# Reshaping a minibinder for an archaeal cytoskeletal protein

The target is a polymer-forming cytoskeletal protein from Archaeoglobales, possibly just one domain of it.

Target sequence: MKKLLVNLDRKILIVKRESIVDKHVRFDGKIVAGMYSNFWGDIEGNEVYLGKGCTVNGTIRCRKAVIGAYTRFNSIIASGDVIVLDGCVGNSIKASGDVRIGNSIVHSVETDGYVLVDGAAKLEKLIARRVVASMD

The site spans several of its strands and their connecting loops. Two helices of a 75-residue minibinder lie across it, two binder strands pair with target strands, and a third helix reaches to one side.

Starting binder: DKEKEKKLNELLKDLFGDDKDEDNKELKKIVKKILSEGLEFIEIDIDEEEVGGVTFDDPSPEKKREFLKKYFKKQ

The predicted pose of the binder on its target:
Amino acid sequence: MKKLLVNLDRKILIVKRESIVDKHVRFDGKIVAGMYSNFWGDIEGNEVYLGKGCTVNGTIRCRKAVIGAYTRFNSIIASGDVIVLDGCVGNSIKASGDVRIGNSIVHSVETDGYVLVDGAAKLEKLIARRVVASMD
Amino acid sequence: DKEKEKKLNELLKDLFGDDKDEDNKELKKIVKKILSEGLEFIEIDIDEEEVGGVTFDDPSPEKKREFLKKYFKKQ
Repeated sequence: MKKLLVNLDRKILIVKRESIVDKHVRFDGKIVAGMYSNFWGDIEGNEVYLGKGCTVNGTIRCRKAVIGAYTRFNSIIASGDVIVLDGCVGNSIKASGDVRIGNSIVHSVETDGYVLVDGAAKLEKLIARRVVASMD
Repeated sequence: DKEKEKKLNELLKDLFGDDKDEDNKELKKIVKKILSEGLEFIEIDIDEEEVGGVTFDDPSPEKKREFLKKYFKKQ
């Protein structure tokens, strides 16, 4: 079953929980993915919100993104802010805004703004204007 | 009002679960605010190239095969 939900007036696209999306997806609006969804291709949107435990094989291209806990992703390219919650594993983030990363593993993070490390993040390569660490 | 709140809660539960998931509390709060602005959704099919302002393109055959192998091997 390959049905999604769209609110045309508010420009919201919903991917139901546990979906398998075997397409590249582009939508000039807010993309909200339910938990445990699997994206085989790219996600391109204005704002991208991934629920718990998603997998994204392609690149996430957006203005801003919030990546739910225990999500696996490849690359995020954002013109604004990126938030990665706990338990995630990703290869790279390139953002123009601020990046907040919880207790997650991301090999490469590059941003023109601040990086806030909120927990025991593991980052192999980090380029930022300023790095702030929080141990909450 | 009462019916809209029920639909919102059901949608949030379907998207993010119904427990006290501290790991995703912030995400759930953000999405609740987004969805509270409107709950009128239509169904669209990802097998169509473009529906409701959403574009769906096929990944390369090589990428599809790669993902299928990884996805089913990890079972």

All structures and changes in binding here come from computation, not experiment. Each design adds substitutions to the working design, the best binder so far, and is compared with it.

## The paired strands

D45Y, T55W and F67M together leave predicted affinity about the same. In the binder's first strand, Y45 rests against the target's K3, where aspartate only grazed K2. In the second, W55 keeps threonine's backbone hydrogen bonding to the target's R26, which needs no particular side chain. M67, in the third helix, meets the target's W40 and N57 as phenylalanine did. The starting binder remains the working design.

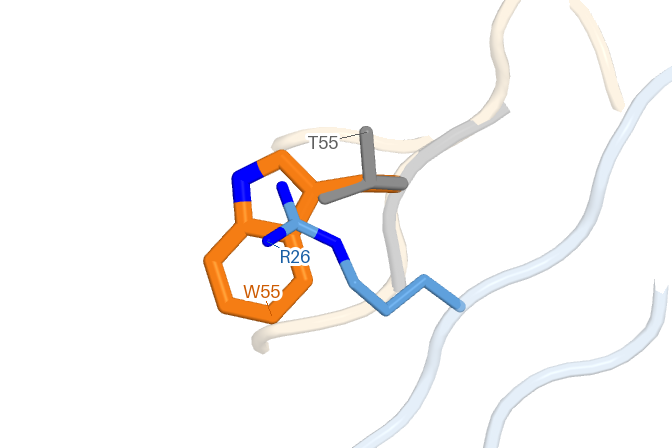
T55W beside the target's R26, with the old side chain in gray, the new one in orange and target residues in blue. These views use one predicted model apiece and draw its polar contacts as dashes; the text follows the consensus of the predictions, so the two can differ.

With I44L, G53W and F67V, the modelled interaction is again essentially unchanged. Binder L44 preserves the first strand's pairing and extends it to the target's K3, but its side chain leaves L4. Loop residue W53 reaches the target's V6, L8 and F27, a hydrophobic patch that glycine could hardly use, and V67 keeps the old contacts. The added surface brings no net gain.

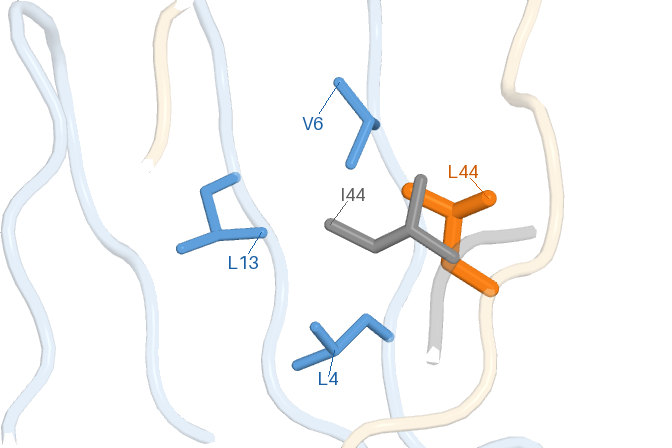
I44L with the target's L4, V6 and L13.

## The first two helices

The combination of L15M, I34L and E40R is predicted to bind worse. M15, in the binder's first helix, adds contacts with the target's I14 and V32. In the second helix, however, L34 loses the target's I12, and in the next loop R40 trades a backbone hydrogen bond to N7 for a salt bridge with D9. Either loss could outweigh the gains.

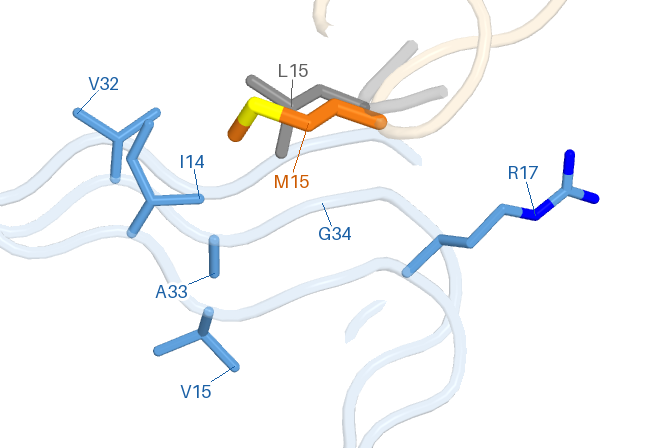
L15M among the target's I14, V32, A33 and G34.

Next come L11F, I30E and L35V, with no clear effect on predicted binding. Binder F11 takes over leucine's contact with the target's I14. E30 still lies against the target's Y49 and adds a salt bridge to K64, while the shorter V35 no longer reaches I12. Gain and loss may cancel, or neither may matter much.

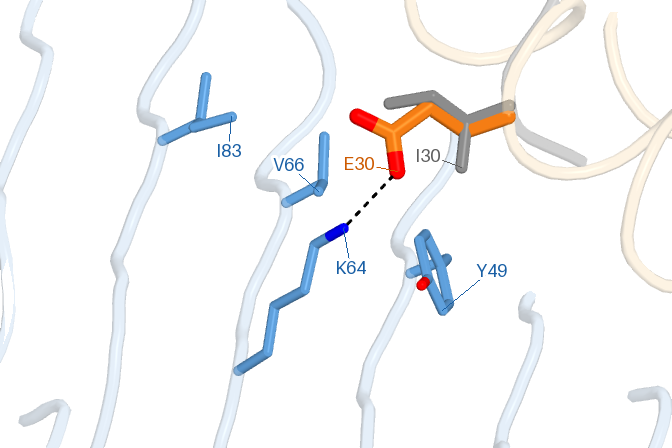
I30E near the target's Y49, K64, V66 and I83.

D14Q, L35W and E37T are predicted to impair binding. Binder Q14 touches the target's K16 and hydrogen bonds with R17 through the backbone. At the end of the second helix, though, W35 loses I12 and T37 loses R10. The previous design tolerated losing the I12 contact, so tryptophan's bulk, the shorter residue 37 or the missing charge at 14 seem likelier causes.

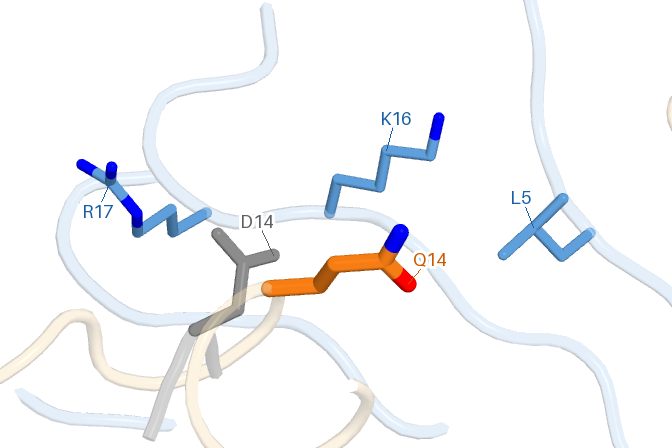
D14Q alongside the target's L5, K16 and R17.

## The second strand and the helix edges

With E37Q, D57E and P59V, the modelled interaction gets stronger. Binder Q37 still rests against the target's R10. E57 keeps the second strand paired with H24 but gives up a salt bridge to R26, and V59, in the following loop, holds K23 and H24 while releasing D22. These contacts do not explain the gain. Replacing a rigid proline might let the strand settle, but no substitution can take sole credit. All three enter the working design.

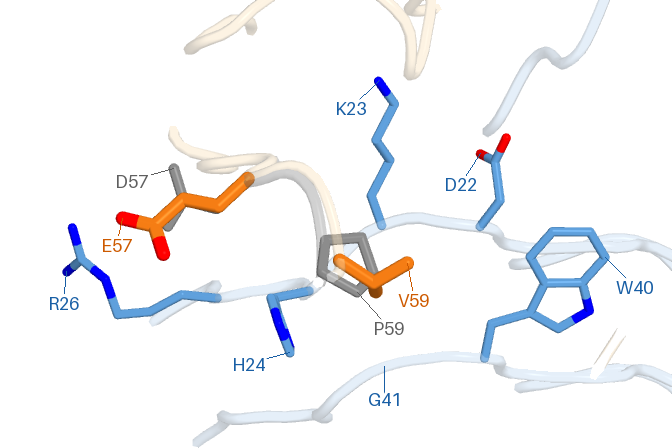
P59V and D57E with the target's D22, K23, H24, R26 and W40.

Predicted affinity is far lower with L15W, E26D and L39R. Binder L15 sat against the target's G34 and hydrogen bonded with the backbone of M35. Tryptophan instead lies along K3 to L5 and I14 to R17, suggesting that it cannot fit the old space and displaces the first helix. The shorter D26 also loses its salt bridge to the target's R100, while loop residue 39 stays marginal.

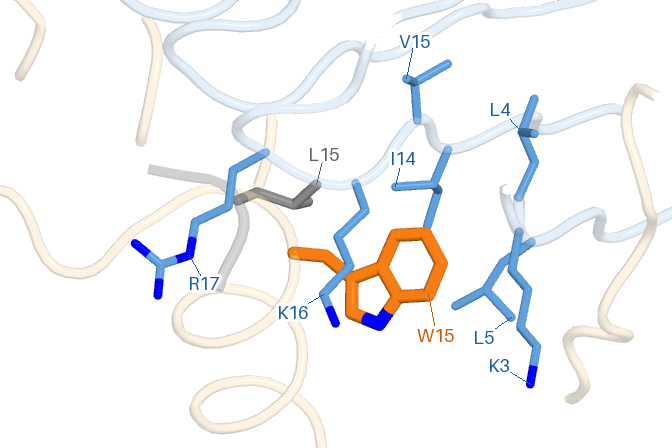
L15W with the target's K3 to L5 and I14 to R17, the old binder overlaid on the new pose.

D14E alone is predicted to bind about as well as the working design. The binder's aspartate only brushed the target's R17 and M35, while glutamate gains backbone hydrogen bonding to R17. It forms no salt bridge, so the longer side chain seems to offer little.

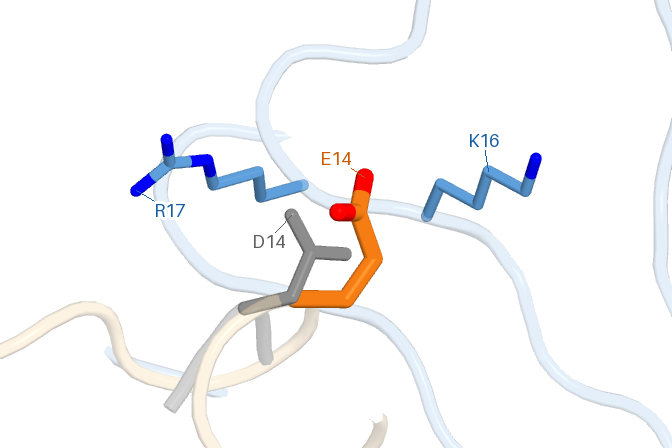
D14E next to the target's K16 and R17.

## Along the second helix

E26W makes no real difference to the modelled interaction. The binder gives up its salt bridge to the target's R100 and lays the tryptophan ring against I83 and L85. Hydrophobic contact can apparently stand in for the charge pair, which makes L15W the stronger suspect in the earlier large drop.

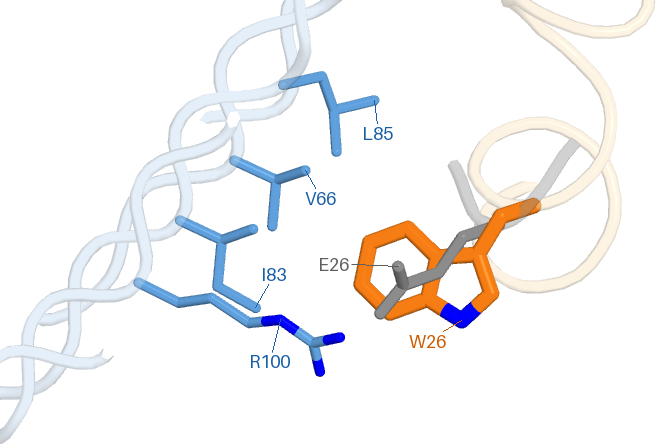
E26W with the target's V66, I83, L85 and R100.

Combining D23L, E26Y and F67M also leaves predicted affinity level. Binder L23 stays against the target's Y70, losing a hydrogen bond but removing a negative charge from beside D86. Y26 exchanges the R100 salt bridge for contact with V66 and I83, and M67 keeps W40 and N57 while losing N38. These look like even trades.

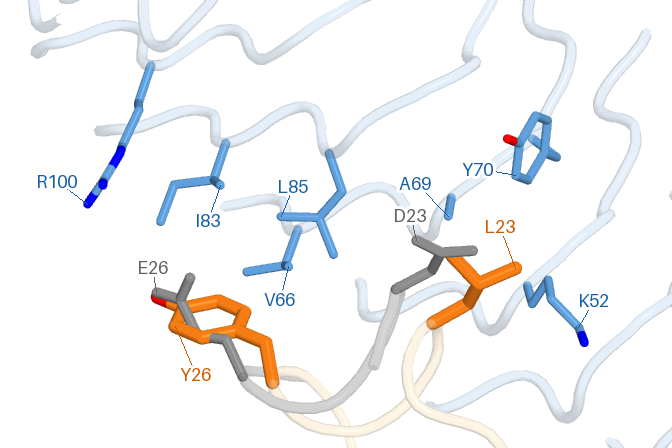
D23L and E26Y near the target's V66, Y70, I83, L85 and R100.

I30L is predicted neither to help nor to hurt binding. The binder's leucine keeps the contact with the target's Y49 and also reaches V66. Isoleucine, leucine and glutamate all meet this ring, so the position appears undemanding.

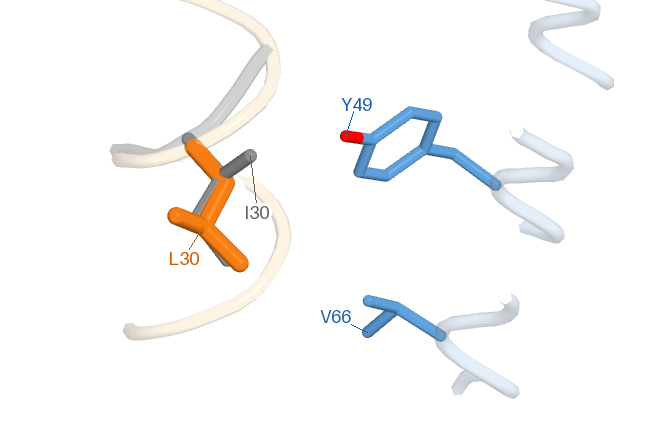
I30L beside the target's Y49 and V66.

## The connecting loop and hydrophobic contacts

The modelled interaction gets weaker with L39Q, E40P and F41W, all in the loop before the binder's first strand. Q39 remains peripheral, P40 hydrogen bonds to the target's N7 through its backbone, and W41 touches the same residues as phenylalanine: L5, V6, N7, I12 and I14. Yet the neighboring binder I42 loses its side-chain contacts with V6 and L8. A larger ring or a stiffer backbone may nudge the strand out of place.

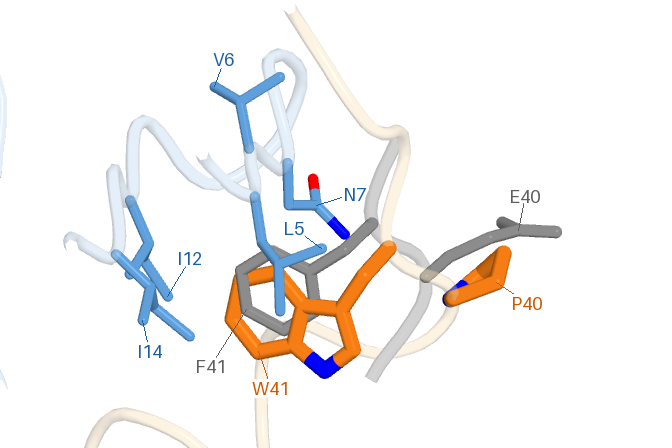
F41W and E40P against the target's L5, V6, N7, I12 and I14.

Trimming the second helix with V31A leaves predicted binding much as it was. The binder's valine touched the target's V32 and Y49, whereas alanine only skims V32. Those contacts apparently contribute little.

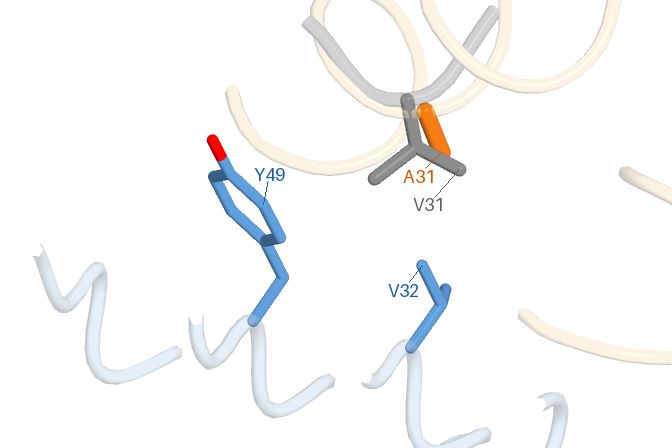
V31A facing the target's V32 and Y49.

A design carrying I30L, I34L and F56M is predicted to bind worse. Both binder leucines keep their predecessors' contacts, and I30L was neutral alone. In the second strand, M56 retains the target's K23 but loses L4 and V25, a hydrophobic surface well suited to a flat ring. That loss is a plausible cause, although I34L has now appeared in two designs with lower predicted affinity.

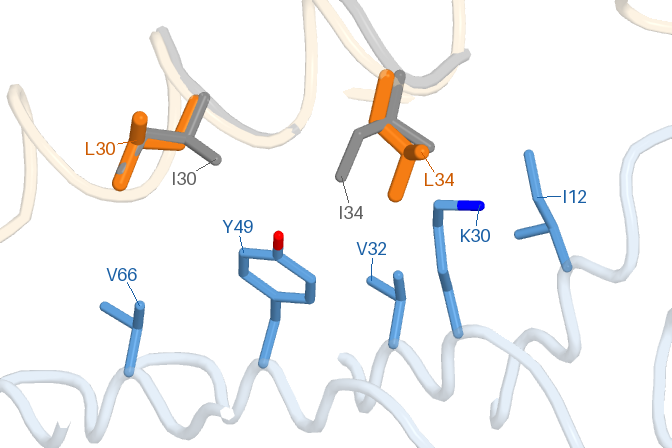
I34L and I30L with the target's I12, K30, V32, Y49 and V66.

Predicted affinity is lower with V31L, I44L and E57M. Each new binder residue keeps the old contacts: L31 with the target's V32 and Y49, L44 with L4 and V6, and M57 with H24. Elsewhere, binder F16 and L27 both lose the target's G51, perhaps because the larger L31 lifts the helices. I44L was tolerated in an earlier combination, but the cause remains unclear.

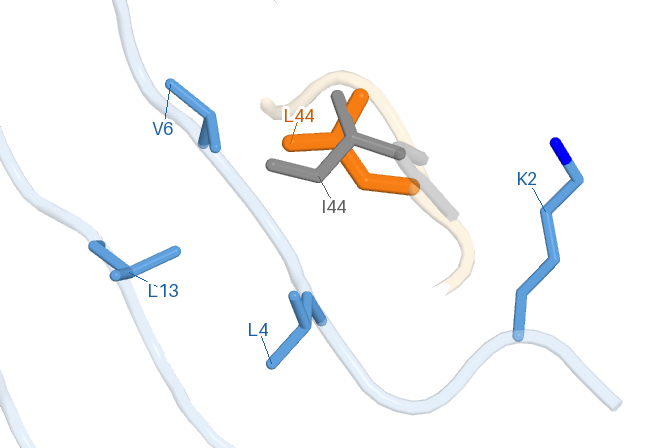
I44L near the target's K2, L4, V6 and L13.

## The helices around the target's R17 and Y49

K13P is predicted to impair binding. Both lysine and proline at this binder position make only glancing contact with the target's R17, so the cause is probably indirect. Proline lacks the backbone hydrogen that a helix needs, and may distort the first helix just ahead of L15 and F16.

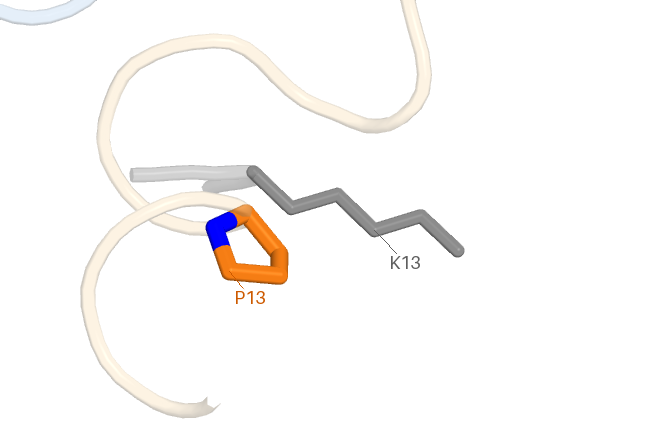
K13P, with no target residue close enough to be drawn.

With L27T, predicted affinity holds roughly steady. The binder's leucine, in the second helix, lay against the target's Y49, G51 and V66. The smaller, polar threonine only brushes that area, suggesting that leucine was getting little out of it.

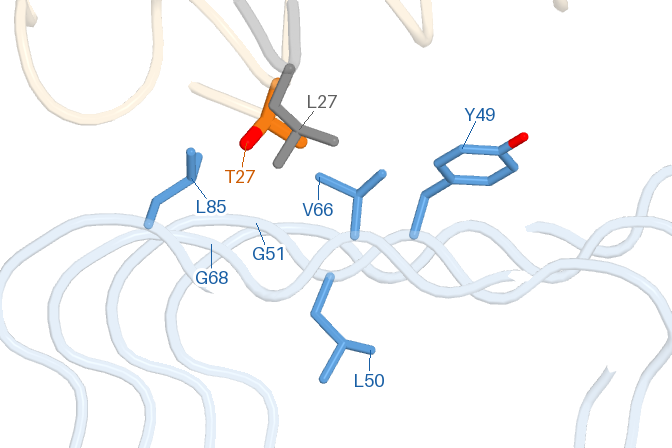
L27T over the target's Y49, L50, G51, V66, G68 and L85.

L27F is predicted to improve binding. The binder's phenylalanine keeps the target's Y49, G51 and V66 and adds L50. Glycine has no side chain, so G51 probably leaves room that a broad ring fills better than leucine or threonine. As the only substitution here, L27F accounts for the gain, and it joins the working design.

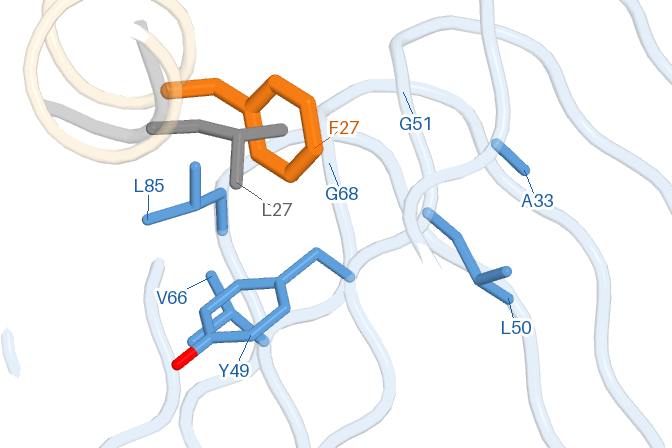
L27F among the target's A33, Y49, L50, G51, V66, G68 and L85.

## What this target wants

The best design carries L27F, E37Q, D57E and P59V. It is predicted to bind better than the starting binder, with a confidently modelled interface.

Final binder: DKEKEKKLNELLKDLFGDDKDEDNKEFKKIVKKILSQGLEFIEIDIDEEEVGGVTFEDVSPEKKREFLKKYFKKQ

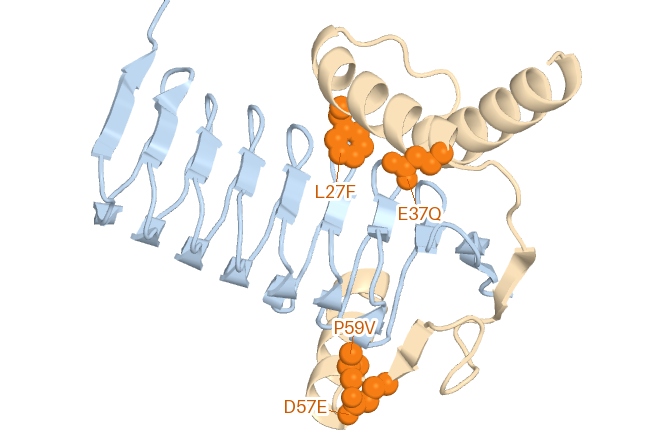
The final complex, with the target in pale blue, the binder in pale orange and side chains that differ from the start as orange spheres.

The predictions favor hydrophobic side chains of the right shape, supported by backbone pairing. Binder residues 42, 44 and 46 pair with the target's V6, L4 and K2, while 55 and 57 pair with R26 and H24. The clearest side-chain preference is phenylalanine at binder position 27, over the target's Y49 to G51 and V66. Q37, E57 and V59 are favored as a set.

On less direct evidence, the predictions also favor keeping the binder's L15 by the target's G34, I34 by I12 and Y49, F41 across L5 to N7, and F56 against L4 and V25. Every design that replaced one of these had lower predicted affinity, though always with other substitutions present. Binder positions 26, 30 and 67 accept varied side chains, and 31 can be as small as alanine.

The modelled outcomes argue against proline in the binder's first helix and, more tentatively, against tryptophan at 15, 35 or 41 and a stiffened loop at 40. Neither a new salt bridge nor extra contact reliably raises predicted affinity. Added bulk seems to pay only where the target has room for it.